The target was a bacterial protein of the MoaD/ThiS family.

Target sequence: MMARVEVQLPSVFTPIVAGRLAFALEAESLRAAWQALRRERPEVGLHLFDENGELRRHVLCFHNDRNSRWLQGGDAPLRDGDTLLFMQAVSGG

Starting nanobody, numbered sequentially along its chain: DVQLQASGGGSVQAGGSLRLSCVASQNLPDDVPMGWYRQVPGSQRERVALIVFENTIYAGSVEGRFTISRDNAKNSIYLQMNNLKPEDSAVYYCRADDKREYWGQGTQVTVSS

Computed backbone of the complex, before any changes:
């Protein structure tokens, strides 16, 4: 079942997306959403995912308030109104 | 297991400030997301602020007024709350998102007009 979710990008993407850091996306599951993002927004997906479609080492994705790393099977079904928050977990100096 | 202890709540008039503290029982690495959540009775808990490394995110209703910070030497995160409004009144909880969710006990913030 397709769900409409909100994607939020970190501010470093501002020049890449012309300031549109939040947008809607339709997908059935978290991993389907990642693939849809790679397909529909390749300029964003290039920076979030590796060539295998996995999150890059320093990229985090929160499904609602849970880090996707801790989801069982690394995936979850989506529901209308869910949020996907991407962050870059960079060690700051 | 990690235990989180939140403190610093209290009563304040609108426009006032409070600083919440959350102390973890052990060192949490910078890549463990930590944050503050709040809940009014009868409502769902909402995220107020999140920090991982130097990255922070705030709820729109508090942006510009609240600041989350981390002090690794003290195993602590803080929430500086300025220009408080009555709608900020809630129980505030700190949270760490590691293999499990760890929650502190709440600390009450009450803002009177």
């Amino acid at each position: 079942m397709m769900a409409r979710v909100e994607v939020q990008l970190p501010s470093v993407f501002t020049p890449i997306v012309a300031g549109r850091l939040a947008f809607a996306l339709e997908a059935e599951s978290l991993r389907a959403a990642w693939q849809a993002l790679r397909r529909e927004r390749p300029e964003v997906g290039l920076h979030l995912f590796d060539e295998n479609g996995e999150l890059r080492r320093h990229v985090l994705c929160f499904h609602n308030d849970r880090n996707s790393r801790w989801l069982q099977g690394g995936d979850a079904p989506l529901r209308d109104g869910d949020t996907l928050l991407f962050m870059q977990a960079v060690s700051g100096g | 297991d990690v235990q989180l202890q939140a403190s610093g709540g209290g009563s304040v008039q609108a426009g006032g400030s409070l600083r919440l503290s959350c102390v973890a029982s052990q060192n949490l690495p910078d890549d463990v997301p930590m944050g503050w959540y709040r809940q009014v009775p009868g409502s769902q808990r909402e995220r107020v602020a999140l920090i991982v490394f130097e990255n922070t995110i705030y709820a729109g209703s508090v942006e510009g007024r609240f600041t989350i910070s981390r002090d690794n030497a003290k195993n602590s995160i803080y929430l500086q709350m300025n220009n408080l409004k009555p709608e900020d009144s809630a129980v505030y909880y700190c949270r760490a998102d590691d293999k499990r969710e760890y929650w502190g006990q709440g600390t009450q913030v009450t803002v009177s007009s």

Every structure here, and every gain, loss or tie, was estimated by computation rather than measured.

## Variant 1: I57V

With I57V, in CDR2, computed binding stayed about level, so the starting design remained the baseline. Isoleucine had rested against L85 and M87 on a target strand, and valine reached both. A slightly smaller hydrophobic side chain apparently served this patch equally well.

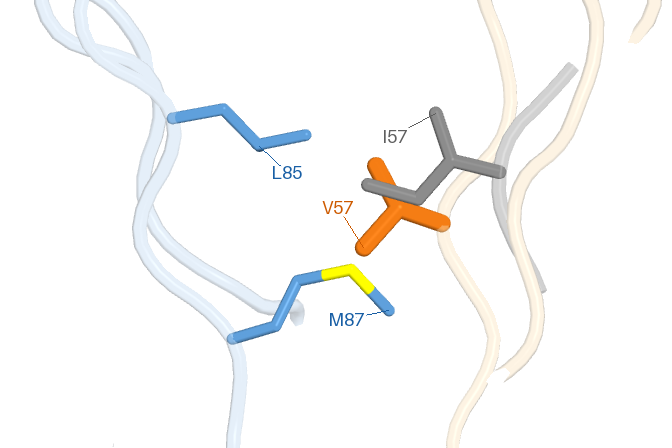
I57V beside target L85 and M87, with the old side chain in gray, the new one in orange and target residues in blue. In every panel, a dashed line is a polar contact in that particular model; the discussion ignores those that don't recur across predictions.

## Variant 2: F53Y

F53Y, also in CDR2, came out about even in the prediction and was not kept. Either ring lay along the target's tail at A89, V90 and S91, and the added hydroxyl found no steady hydrogen bond.

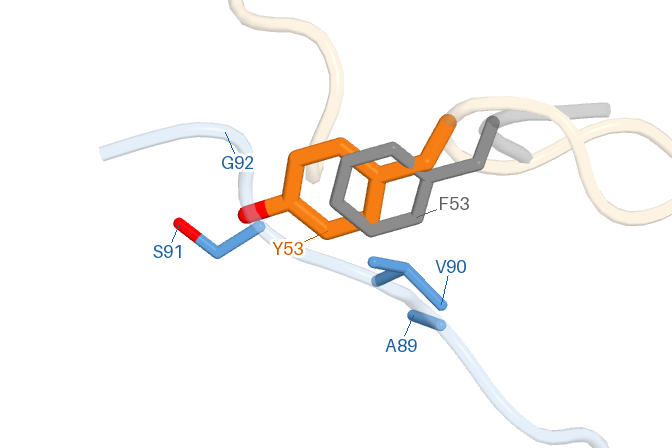
F53Y with target A89, V90, S91 and G92.

## Variant 3: E54D

E54D left the nanobody about as likely to bind, by the model, and the baseline stood. This CDR2 glutamate had touched target G92, whereas the shorter aspartate had no lasting partner. Framework Y37 gained a hydrogen bond to target D65. The G92 contact, also lost in the previous variants, seemed dispensable.

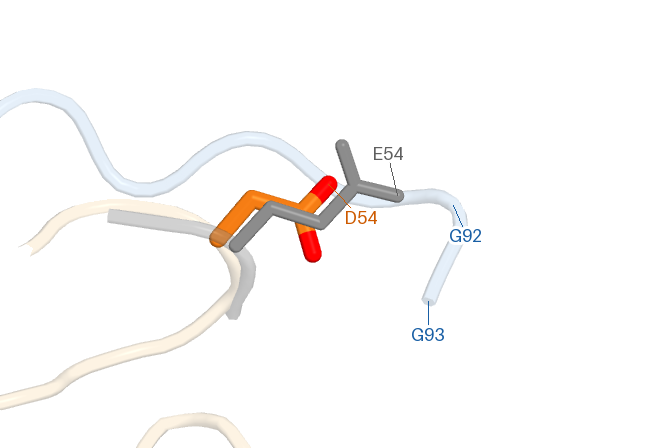
E54D near target G92 and G93.

## Variant 4: N55F

Computed binding fell sharply with N55F, which was discarded. In CDR2, asparagine had lain against target M87 and hydrogen-bonded to the backbone of Q88. A phenyl ring is bulkier and cannot make that bond, which may be why the model could no longer place the nanobody reliably.

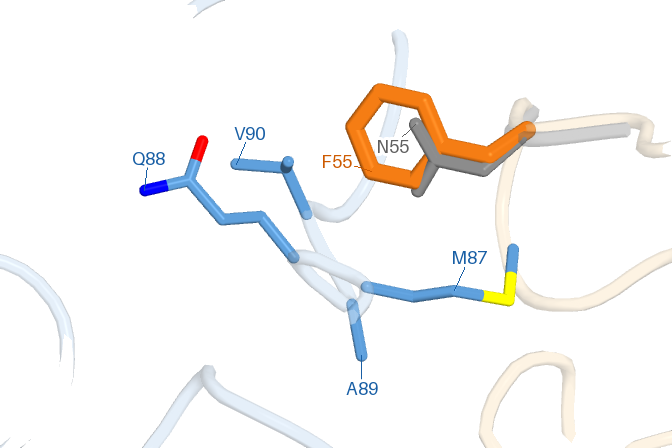
N55F laid onto the earlier design's pose, with target M87, Q88, A89 and V90.

## Variant 5: V52T/F53A

V52T/F53A came out behind in the prediction and was dropped. Threonine kept valine's contact with target M87, traded L60 for A89 and bonded to the Q88 backbone. Alanine retained only V90 from the stretch the ring had covered. Farther away, binder D97 lost its salt bridge to target R66. Reduced hydrophobic packing was a plausible cost, though neither mutation was tested alone.

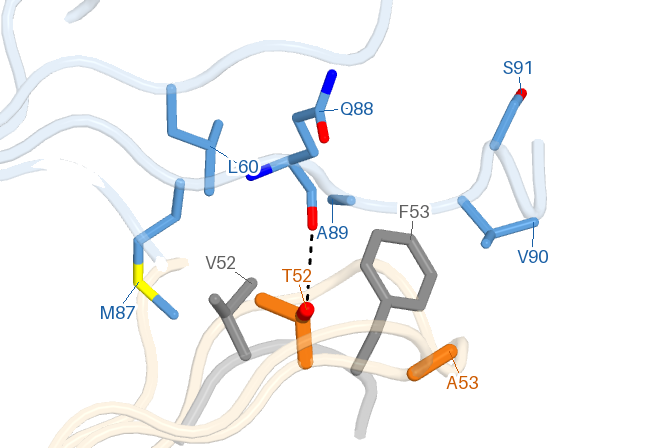
V52T/F53A with target L60, M87, Q88, A89, V90 and S91.

## Variant 6: R95G/E101Y

The CDR3 pair R95G/E101Y made little difference to computed binding and was not adopted. Glycine gave up arginine's packing and backbone hydrogen bond at target D65, but also removed a positive charge near target R66. Tyrosine only grazed D65, where glutamate had leaned on R66. Binder D97 lost its bonds to R66 and N67, while binder R47 and E54 gained bonds to the target backbone. These changes may have offset each other.

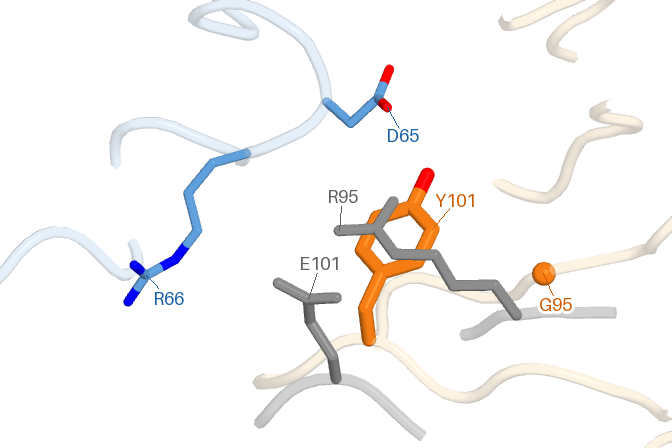
R95G/E101Y beside target D65 and R66.

## Variant 7: F53Y/N55L

By the model, F53Y/N55L was less likely to bind, and it was set aside. No dependable pose emerged. Since F53Y alone had been neutral, suspicion fell on the leucine, which could not reproduce asparagine's hydrogen bond to the target's Q88 backbone.

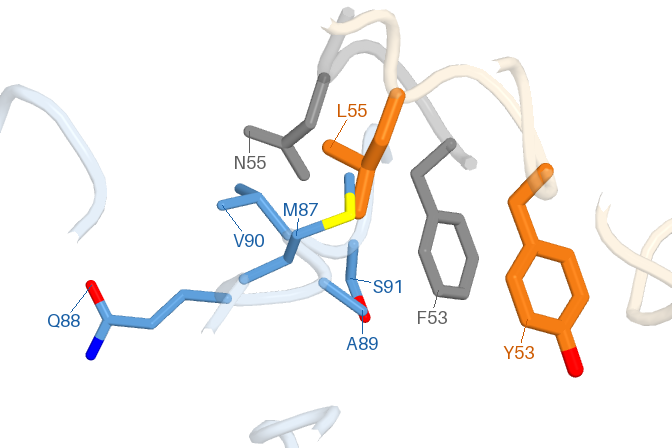
F53Y/N55L with target M87, Q88, A89, V90 and S91.

## Variant 8: N55I

N55I lowered computed binding, leaving the baseline unchanged. Isoleucine still touched target M87, but the bond to the Q88 backbone disappeared, and neighboring binder F53 lost contact with target V90. Hydrophobic contact alone seemed a poor substitute for the amide.

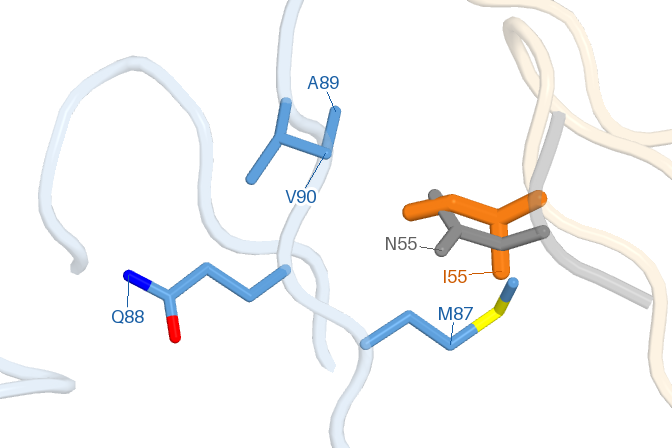
N55I with target M87, Q88, A89 and V90.

## Variant 9: D97Q/D98I

D97Q/D98I, in CDR3, fell far behind in the prediction and was rejected. Binder D97 had formed a salt bridge with target R66 and a hydrogen bond to the N67 backbone, while D98 had only brushed target W70. With both acids replaced, the binding position became uncertain. D97 had more to lose, but the pair could not separate the effects.

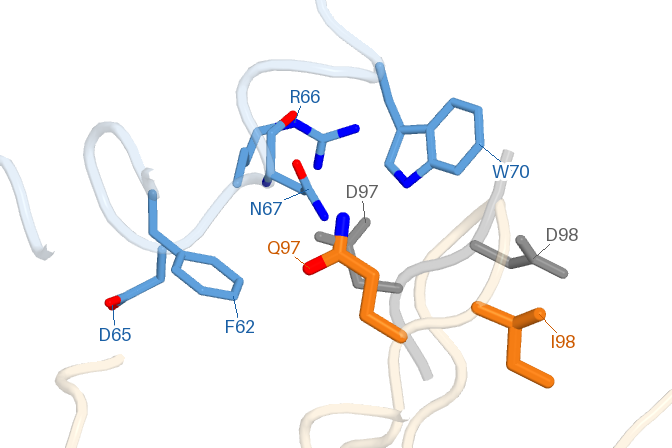
D97Q/D98I with target F62, D65, R66, N67 and W70.

## Variant 10: D31E

With D31E, in CDR1, computed binding went up, and this variant became the baseline. Neither acid made steady contact with the target. Elsewhere, binder E54 exchanged simple contact with target G92 for hydrogen bonds to its backbone and to S91. Any benefit was presumably indirect, since the contacts at position 31 did not explain it.

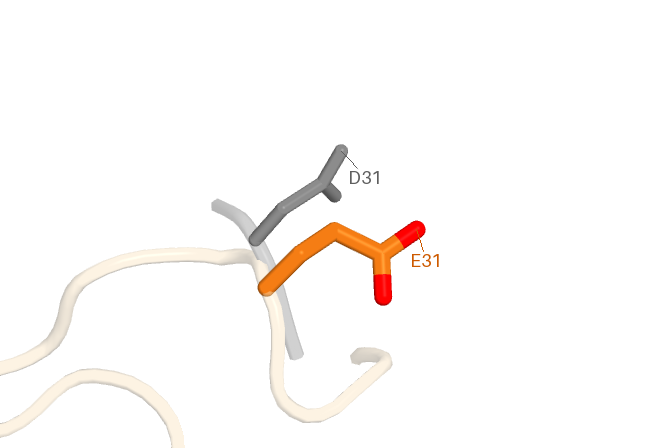
D31E, with no target residue close enough to be drawn.

## Variant 11: K99P/E101D

K99P/E101D came out ahead in the prediction and joined D31E in the baseline. Proline lay against target W70, as lysine had. At 101, a glancing contact with target D65 gave way to no steady contact. Proline may have stiffened CDR3 in a useful shape, but the contacts offered no clear explanation, and neither mutation could be credited alone.

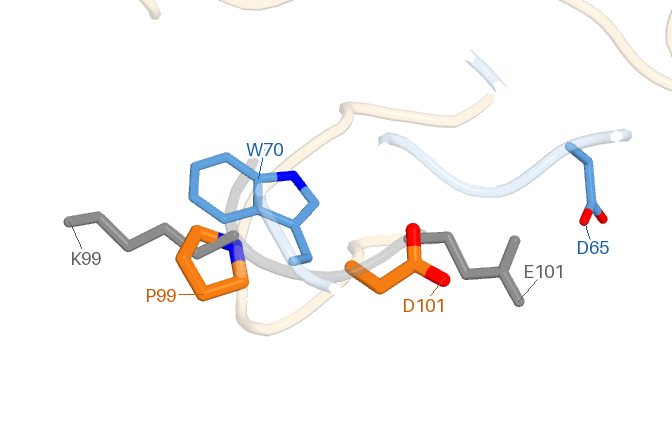
K99P/E101D near target D65 and W70.

## Variant 12: T56Y

T56Y made the nanobody much less likely to bind, by the model, and was not retained. Threonine and tyrosine alike only skimmed target M87, so the contacts left the drop unexplained. Threonine may have helped shape CDR2 between the contact residues N55 and I57.

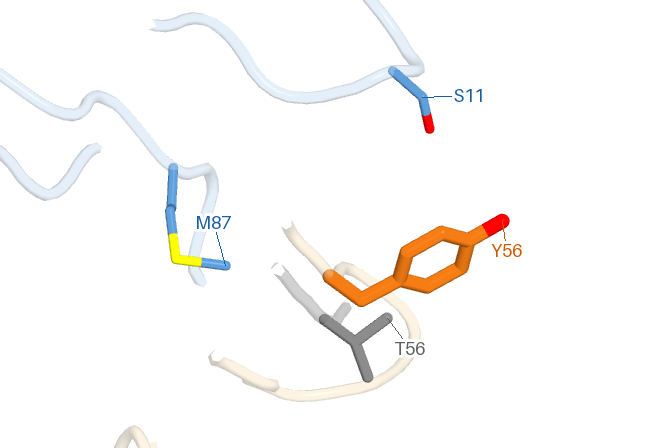
T56Y with target S11 and M87.

## Variant 13: D97K

Computed binding dropped steeply with D97K, and the baseline held. By now, the aspartate sat against target F62 and N67 and hydrogen-bonded to N67 and W70. Lysine left the model without a trustworthy pose. Its long, positive side chain probably suited neither these hydrogen-bond donors nor the nearby target R66.

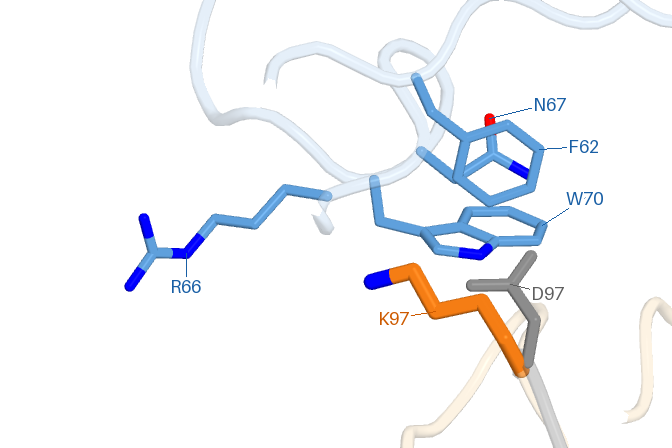
D97K laid onto the earlier design's pose, with target F62, R66, N67 and W70.

## Variant 14: T56N/D98N

T56N/D98N finished well behind in the prediction and was discarded. Faint contacts with target M87 and W70, respectively, vanished, and framework R47 lost its hydrogen bond to the target's N64 backbone. These modest changes hardly explained so large a fall. An effect on the shape of either loop was possible.

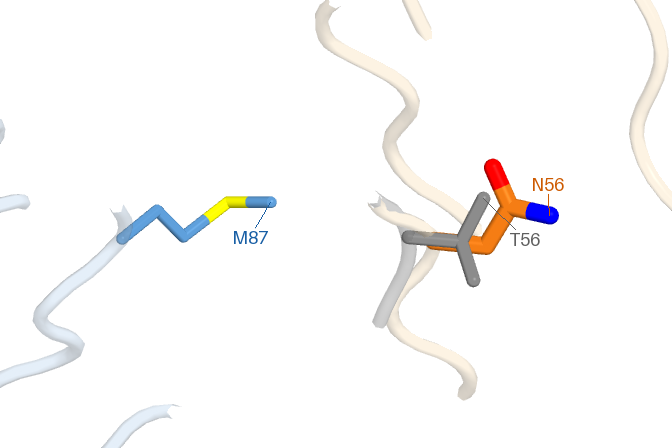
T56N beside target M87.

## Variant 15: P33T/E54N

For P33T/E54N, computed binding went down heavily, and the pair was dropped. In CDR1, proline had rested on target F62, while binder E54 had bonded to S91 and the G92 backbone. The variant had no reliable placement. The earlier tolerance of E54D might implicate proline's loss, but that test had kept the charge and preceded those bonds.

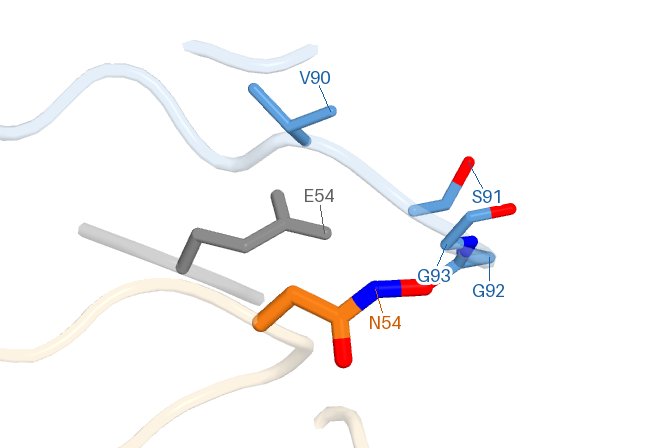
E54N with target V90, S91, G92 and G93.

## Variant 16: R95K

R95K was more likely to bind, by the model, and became the new baseline. Lysine preserved arginine's hydrogen bond to the target's D65 backbone. Nearby, the backbone of binder D98 gained bonds to target R66 and W70, and that of P99 to R66, although binder V52 lost touch with target L60. The slimmer side chain perhaps let CDR3 settle more snugly.

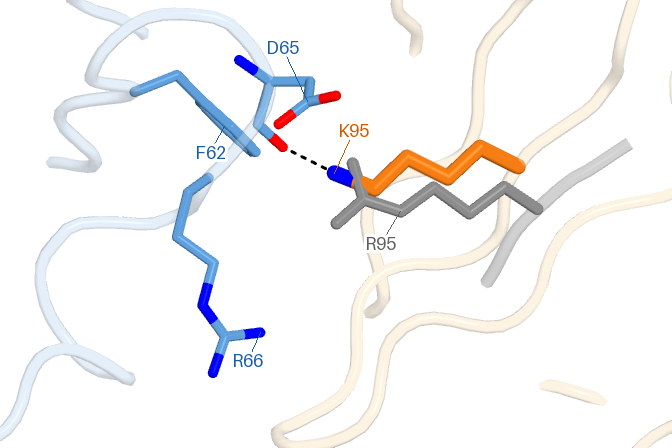
R95K with target F62, D65 and R66.

## Variant 17: N55Y

N55Y sent computed binding far down and was rejected. The baseline's asparagine bonded to the target backbone at both Q88 and V90, whereas tyrosine yielded no credible pose. Its hydroxyl, at the end of a large ring, presumably could not stand in for a compact amide.

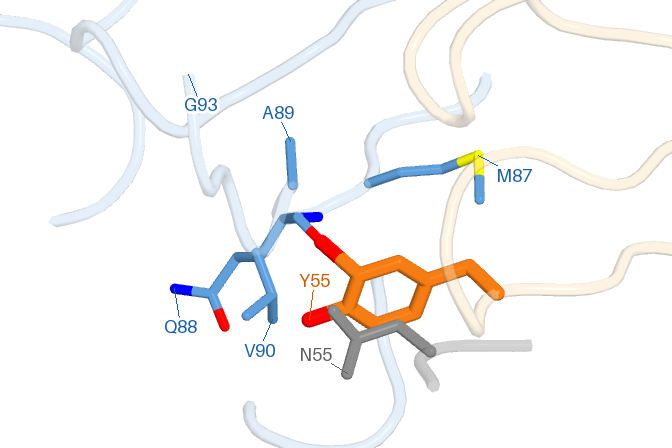
N55Y with target M87, Q88, A89, V90 and G93.

## Variant 18: D97N

D97N trailed the baseline by a wide margin in the prediction and was not kept. Asparagine preserved the hydrogen bonds to target N67 and W70, but lost the packing against them and F62. Binder D98 lost its backbone bonds to R66 and W70, and the salt bridge to target D65 passed from framework R45 to R47. Since the amide is nearly the same size, aspartate's charge seemed important for seating CDR3.

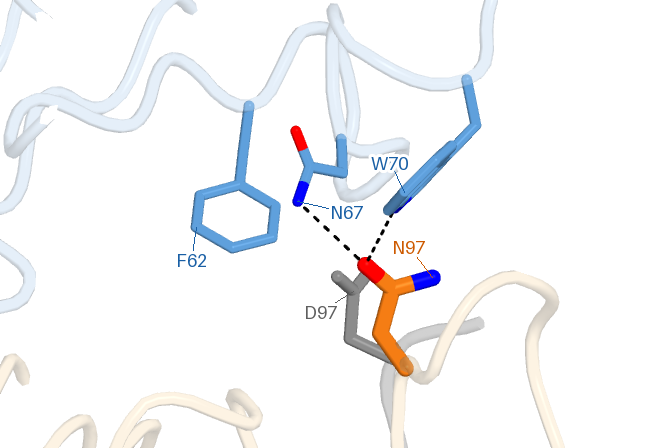
D97N with target F62, N67 and W70.

## Variant 19: R100M/D101N

With R100M/D101N, the nanobody was less likely to bind, by the model, so the baseline stayed. Methionine lost arginine's marginal contact with target R66. Binder D101 had by now formed a salt bridge with R66, which asparagine reduced to simple contact. Binder R45 also lost its bridge to target D65, and D98 its backbone bond to W70. Weaker charge pairing was a likely contributor, though the mutations were not separated.

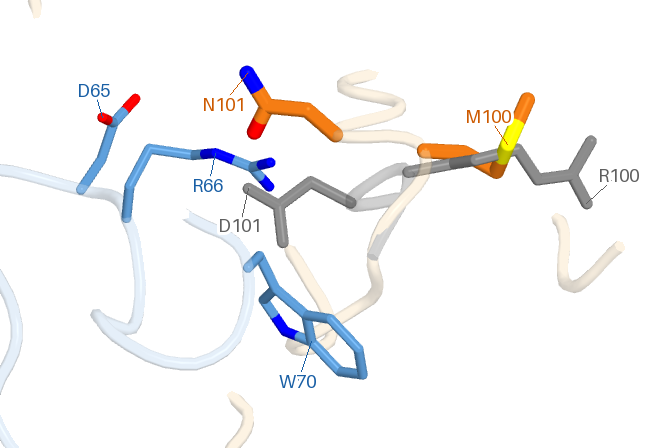
R100M/D101N with target D65, R66 and W70.

## The resulting design

The best design carried D31E/R95K/K99P/E101D. It came out far ahead of the start in the prediction, with a confidently modelled interface.

Final sequence: DVQLQASGGGSVQAGGSLRLSCVASQNLPDEVPMGWYRQVPGSQRERVALIVFENTIYAGSVEGRFTISRDNAKNSIYLQMNNLKPEDSAVYYCKADDPRDYWGQGTQVTVSS

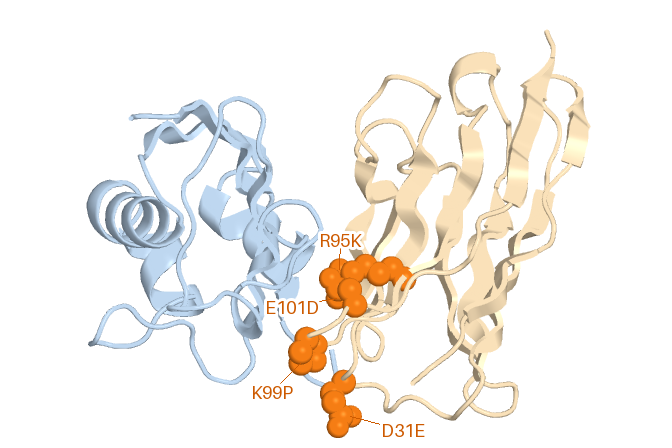
The whole final complex, with the target in pale blue, the binder in pale orange and side chains that differ from the start as orange spheres.

## What the predictions favored

On the target's strands, the predictions favored hydrophobic cover for F62, L85 and M87, supplied by binder P33, L50, V52 and I57, with valine tolerated at 57. Along the target's tail, they favored an aromatic ring at binder 53, an acid at 54 and especially asparagine at 55, which bonded to the backbone of Q88 and V90.

Around the target's N64 to N67 loop and W70, they favored a close polar fit. Binder D97 bonded to N67 and W70, D101 paired with R66, and framework R45 paired with D65. Lysine was preferred to arginine at binder 95, and proline at 99 sat against W70. Glutamate at 31 was favored without any steady contact.

The predictions argued against hydrophobic or aromatic replacements for binder N55, and against removing or reversing the charge of D97. They also counseled caution with binder T56 and D98: every variant that altered either fared much worse, although the side chains seemed to touch the target very little.